Interviewer: How does a nanobody grip a mostly helical surface where exposed aromatic side chains lie beside acidic ones? That is the problem posed by this bacterial barstar (barnase inhibitor) domain-containing protein.

The target is: MVHIDANLITDWQTFHSVFAETFGFPKFYGLNMNAWVDCLSYLDDPSAEMSTVHVQPGQTLALVIDNAQSFKHRCPEQFEALVECAAFVNWRVVVAGGAPLLALAFYV

The starting nanobody is: DVQLVESGGGLVQPGGSLRLSCAASGFTFGTFMAGWFRQAPGKEREFIGAISWTGGFTYYEVSEKGRFTISRDNSKNTLYLQMNSLRPEDTAVYYCAAARISGSEVRVAYWGQGTLVTVSS

Designer: Initially, its CDR2 loop meets target E80 and E84, while loop and framework residues cover target F88 and W91. Numbering runs sequentially along each chain. All structures and binding effects here are computed, and none has been tested experimentally.

Interviewer: What about I to D at position 51 with S to R at position 52, in CDR2?

Designer: Binder I51 grazes target F88, and binder S52 hydrogen-bonds to target E84. Predicted affinity decreases from the start. No reliable pose emerges, so contacts cannot explain why.

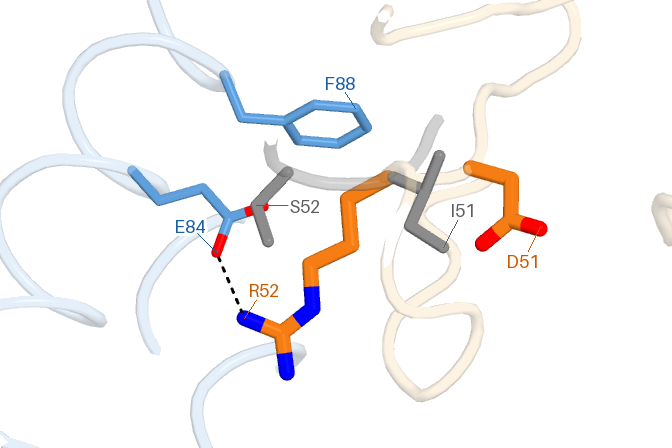
I to D at position 51 and S to R at position 52 near target E84 and F88, with old side chains gray, new ones orange and target residues blue. These views use one predicted model apiece and draw its polar contacts as dashes; a bond that most other predictions lack is treated as absent in the text.

Interviewer: And T to Y at position 54?

Designer: This CDR2 threonine also hydrogen-bonds to target E84. Predicted binding is reduced. The complex cannot be placed confidently; perhaps the ring is too bulky here.

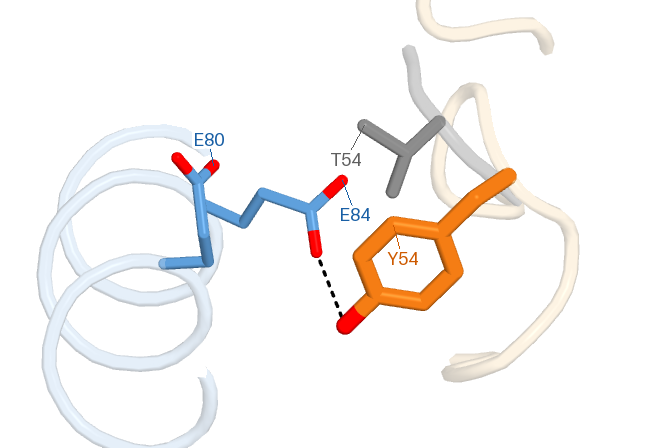
T to Y at position 54, beside target E80 and E84.

Interviewer: How about W to R at position 53 with Y to H at position 59?

Designer: In CDR2, W53 touches target V83 and hydrogen-bonds to E80 and E84. Binder Y59 lies against target N34, V37 and F88, hydrogen-bonding to D38 and R92. Predicted affinity increases, making this design the running best. The arginine forms a salt bridge with target E84, while the histidine trades tyrosine's hydrogen bonds for one to target N34. Charge pairing plausibly helps, but neither mutation is tested alone.

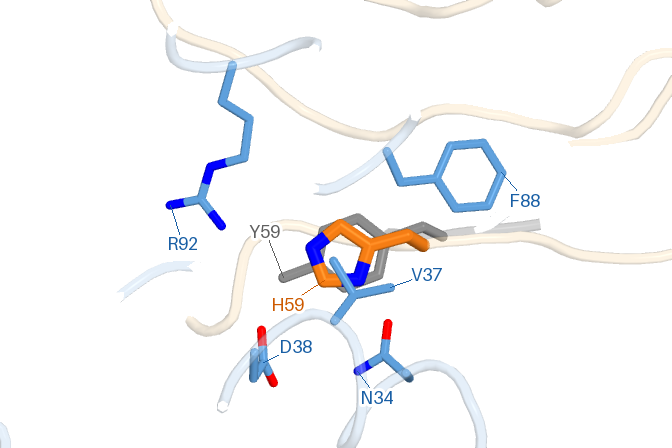
Y to H at position 59, with target N34, D38 and R92.

Interviewer: M to F at position 33, plus S to D at position 104?

Designer: In CDR1, M33 contacts target A87, F88 and W91. In CDR3, S104 hydrogen-bonds to target N90 and the backbone of L102 and L104. The modelled interaction gets much weaker. Phenylalanine keeps methionine's contacts, but aspartate loses those bonds, making it the likelier cause.

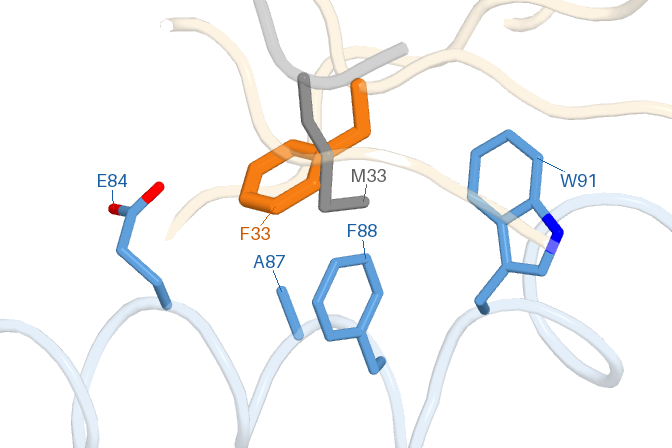
M to F at position 33, with target A87, F88 and W91.

Interviewer: What does T to N at position 54 do?

Designer: In the running best, the threonine hydrogen-bonds to target E80. Predicted binding is essentially unchanged. Asparagine, also small and polar, makes the same bond, which probably explains the tie. Threonine stays.

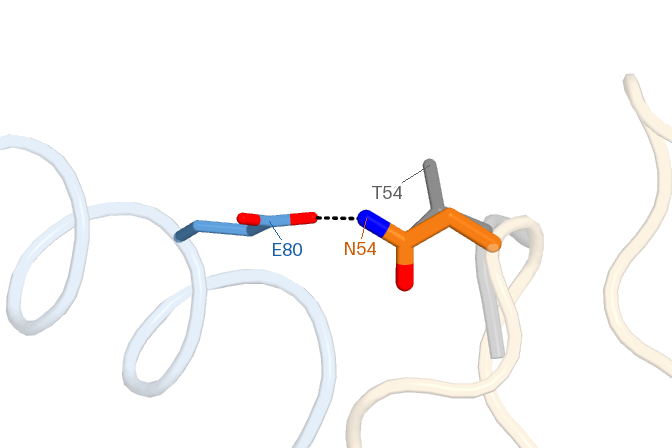
T to N at position 54, beside target E80.

Interviewer: And T to M at position 58?

Designer: This CDR2 residue only brushes target N34 and F88. Predicted affinity holds about level. Methionine remains equally peripheral and is not kept.

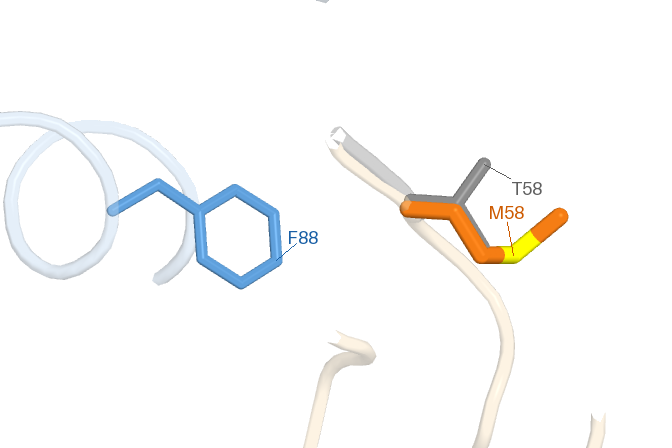
T to M at position 58, near target F88.

Interviewer: F to Y at position 57, with A to Y at position 99?

Designer: In CDR2, F57 nestles among target W12, M33, E80, A81 and C85; in CDR3, A99 touches target W91. This design is far less likely to bind, by the model. Its pose is uncertain, though either larger side chain might crowd the interface.

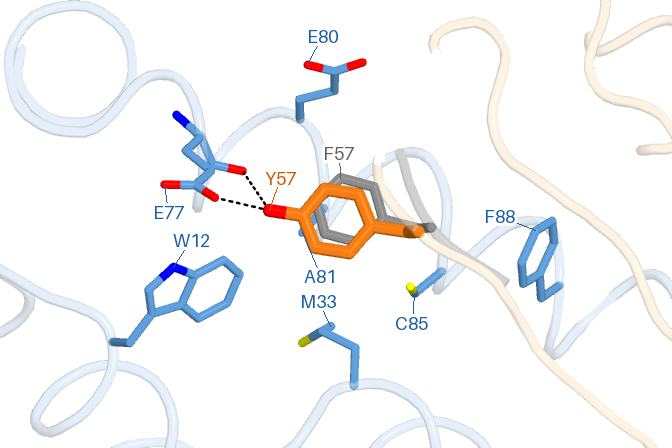
F to Y at position 57, among target W12, A81 and C85.

Interviewer: What about A to M at position 50?

Designer: This CDR2 alanine rests on target F88. Predicted affinity is lower. Methionine also reaches target W91, but other binder residues lose contacts with target E80, E84 and A87, suggesting that its bulk displaces them.

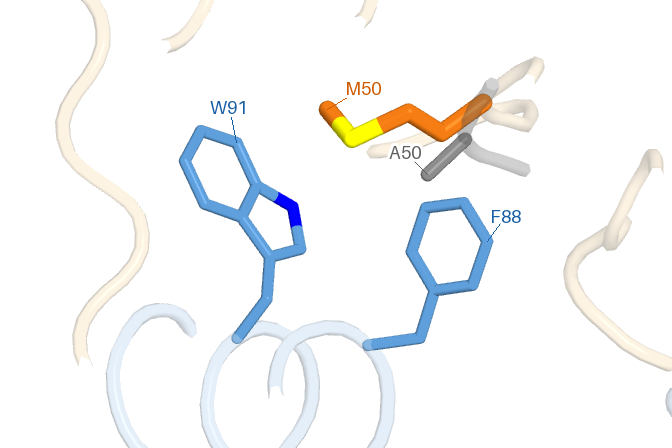
A to M at position 50, with target F88 and W91.

Interviewer: And S to D at position 104 alone?

Designer: The serine bonds to target N90 and the strand backbone at L102 and L104. Predicted affinity decreases sharply. Aspartate touches target A103 and retains only the bond to L104. Its charged side chain cannot donate a hydrogen bond as serine's hydroxyl does, which may be the problem.

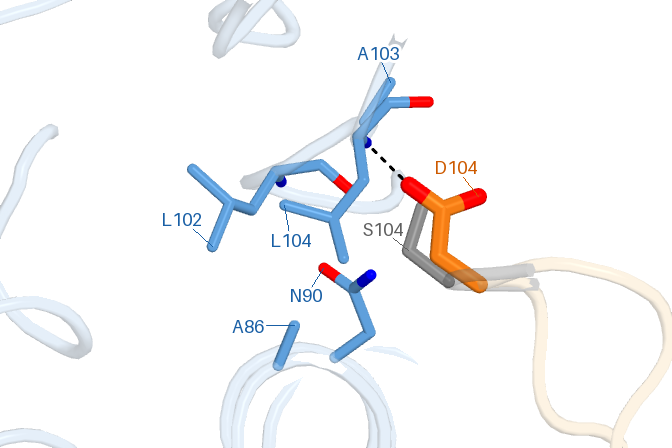
S to D at position 104, with target N90, L102 and L104.

Interviewer: S to F at position 52, with I to K at position 101?

Designer: The serine sits against target E84, and the CDR3 isoleucine against target A87. Predicted binding is greatly reduced. With no dependable pose, crowding by the ring and charge at a nonpolar contact remain guesses.

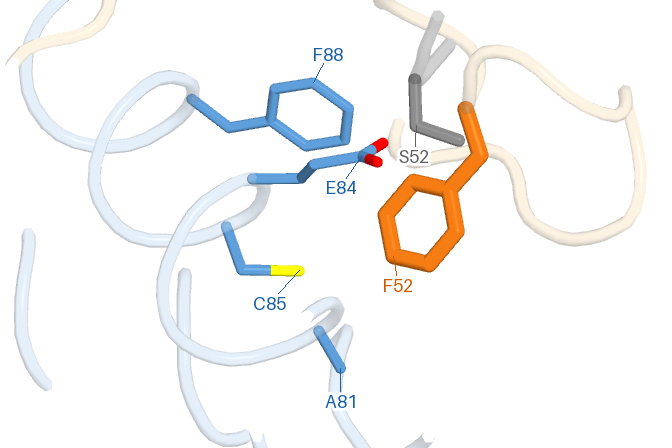
S to F at position 52, near target E84 and F88.

Interviewer: What happens with H to Y at position 59 and V to I at position 106?

Designer: The histidine contacts target N34, V37 and F88; the CDR3 valine contacts target A87 and W91. The modelled interaction gets stronger, and both mutations join the running best. Tyrosine regains its hydrogen bonds to target D38 and R92, while isoleucine lies against target N90 and W91. The longer reach of either could contribute.

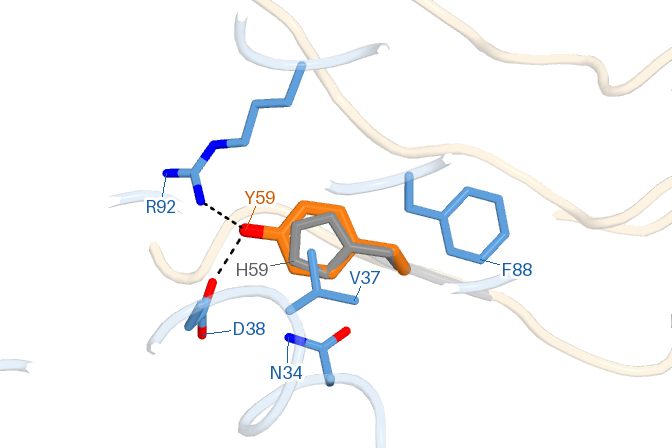
H to Y at position 59, with target D38, F88 and R92.

Interviewer: F to K at position 57, plus V to A at position 108?

Designer: The ring contacts target W12, E80, A81 and C85, and the CDR3 valine meets target W91. Predicted affinity is much lower. No convincing pose forms, possibly because both mutations remove hydrophobic surface.

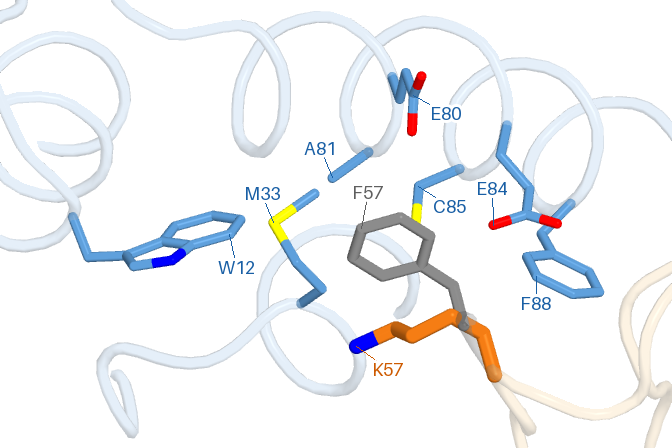
F to K at position 57, among target W12, E80 and C85.

Interviewer: How about I to R at position 51 with S to M at position 104?

Designer: The isoleucine skims target F88, while the serine bonds to target N90 and the strand. Predicted binding is strongly reduced. Arginine stays marginal; methionine touches target A103 and L104 without those hydrogen bonds. Their loss may explain it, though arginine could also disturb the nanobody's fold.

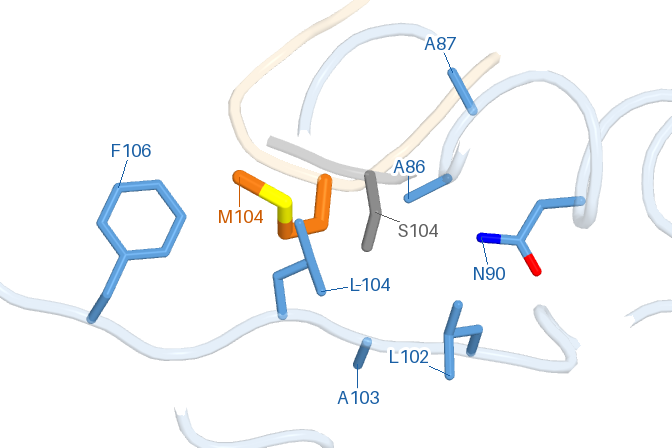
S to M at position 104, with target N90, A103 and L104.

Interviewer: A to R at position 34, with R to Q at position 53?

Designer: The CDR1 alanine scarcely reaches target W91, and binder R53 pairs with target E84. The modelled interaction gets far weaker. Glutamine gives up the salt bridge, and the new arginine adds no real contact. Lost charge pairing or added bulk could be responsible.

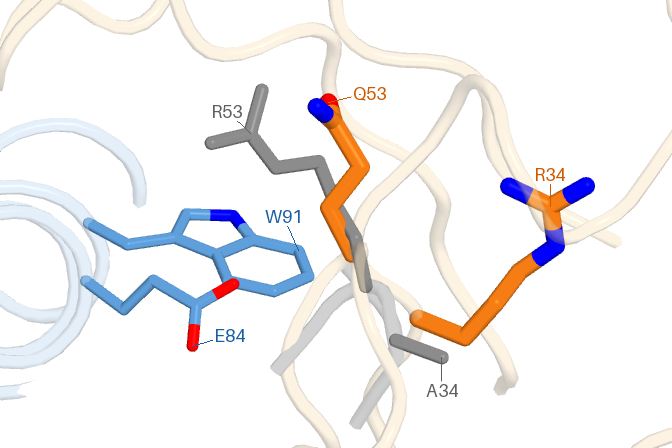
A to R at position 34 and R to Q at position 53, with target E84 and W91.

Interviewer: What about M to V at position 33 with F to A at position 57?

Designer: The methionine covers target E84, A87, F88 and W91, and the ring meets target W12, E80, A81 and C85. The design is far less likely to bind, by the model. Its pose is unresolved; shrinking both side chains probably leaves gaps.

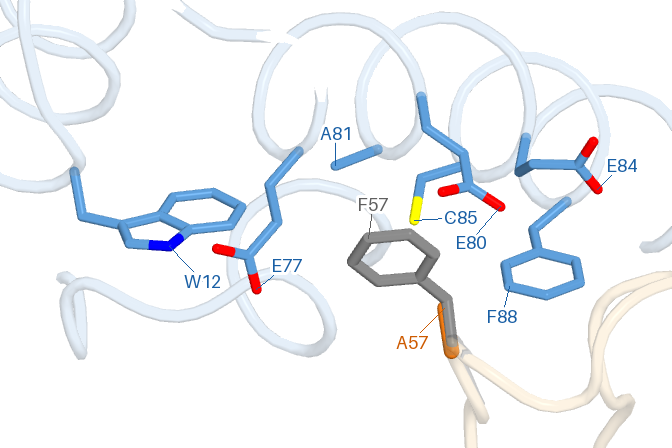
F to A at position 57, laid onto the earlier design's pose, near target W12, A81 and C85.

Interviewer: And A to N at position 34?

Designer: The alanine lies at the fringe of target W91. Predicted binding is about the same. Asparagine makes just as little contact, and alanine stays.

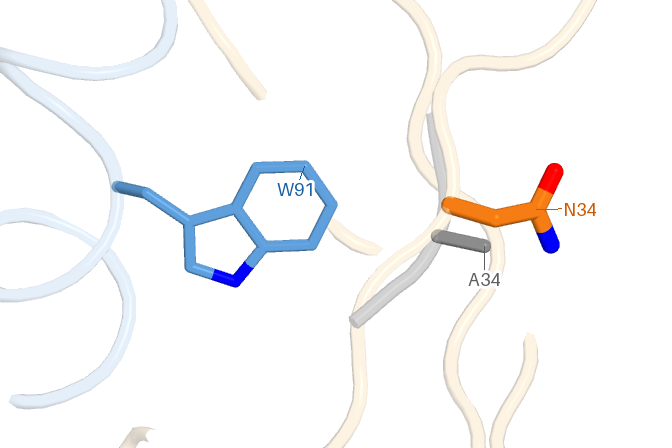
A to N at position 34, near target W91.

Interviewer: What about G to A at position 56?

Designer: This CDR2 glycine has no consistent target contact. Predicted binding is improved, and the mutation enters the running best. Alanine only grazes target E80, so contacts do not explain the gain; it may stiffen the loop.

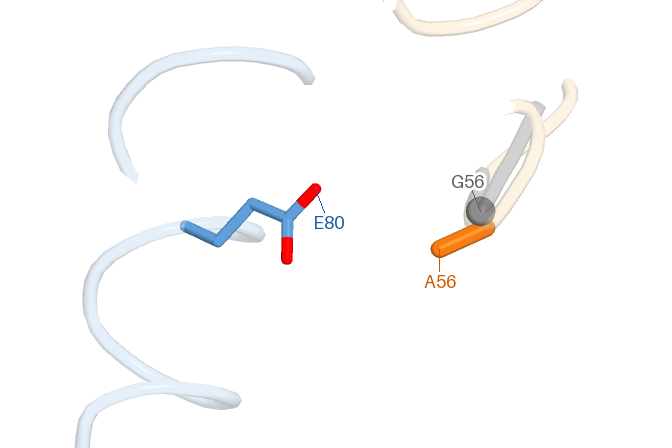
G to A at position 56, near target E80.

Interviewer: S to I at position 52, with Y to L at position 59?

Designer: The serine touches target E84, and the tyrosine hydrogen-bonds to target D38 and R92. Predicted affinity decreases steeply. Isoleucine still meets target E84, but leucine cannot make tyrosine's bonds, and binder T54 and F57 lose contacts with target E80. Lost bonding and a shifted loop may both matter.

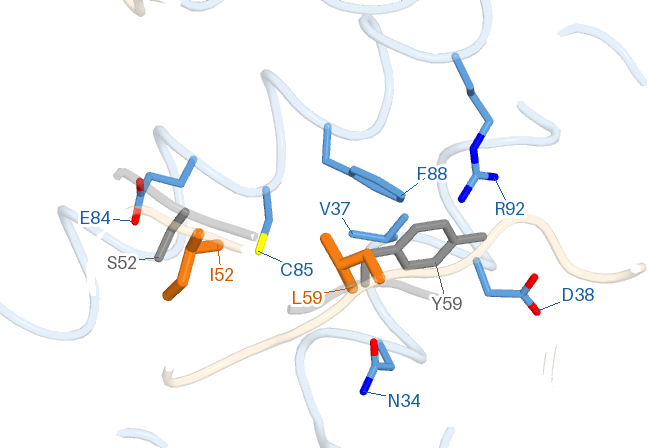
S to I at position 52 and Y to L at position 59, with target D38, E84 and R92.

Interviewer: Which design is best overall?

Designer: It carries W to R at position 53, G to A at position 56 and V to I at position 106, with binder Y59 restored. Its predicted affinity is far higher than the start's, and its interface is confidently modelled.

Its sequence is: DVQLVESGGGLVQPGGSLRLSCAASGFTFGTFMAGWFRQAPGKEREFIGAISRTGAFTYYEVSEKGRFTISRDNSKNTLYLQMNSLRPEDTAVYYCAAARISGSEIRVAYWGQGTLVTVSS

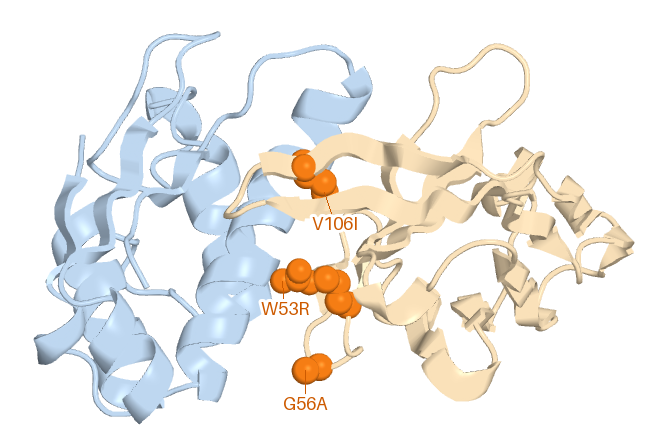
The final complex, target pale blue and binder pale orange, with side chains that differ from the start as orange spheres.

Interviewer: So what does this target want from a binder?

Designer: The predictions favor hydrophobic cover for target A87, F88 and W91, supplied by binder M33, I106 and their neighbors, with binder F57 against target W12 and C85. Around that, they favor precise polar partners: binder R53 for target E84, a small polar residue at 54 for target E80, binder Y59 for target D38 and R92, and binder S104 for the target strand. Alanine is preferred to glycine at 56. They disfavor bulk at 50 and 54 and aspartate at 104. Enlarging binder S52 or replacing F57 also looks unfavorable, although that evidence comes only from paired mutations.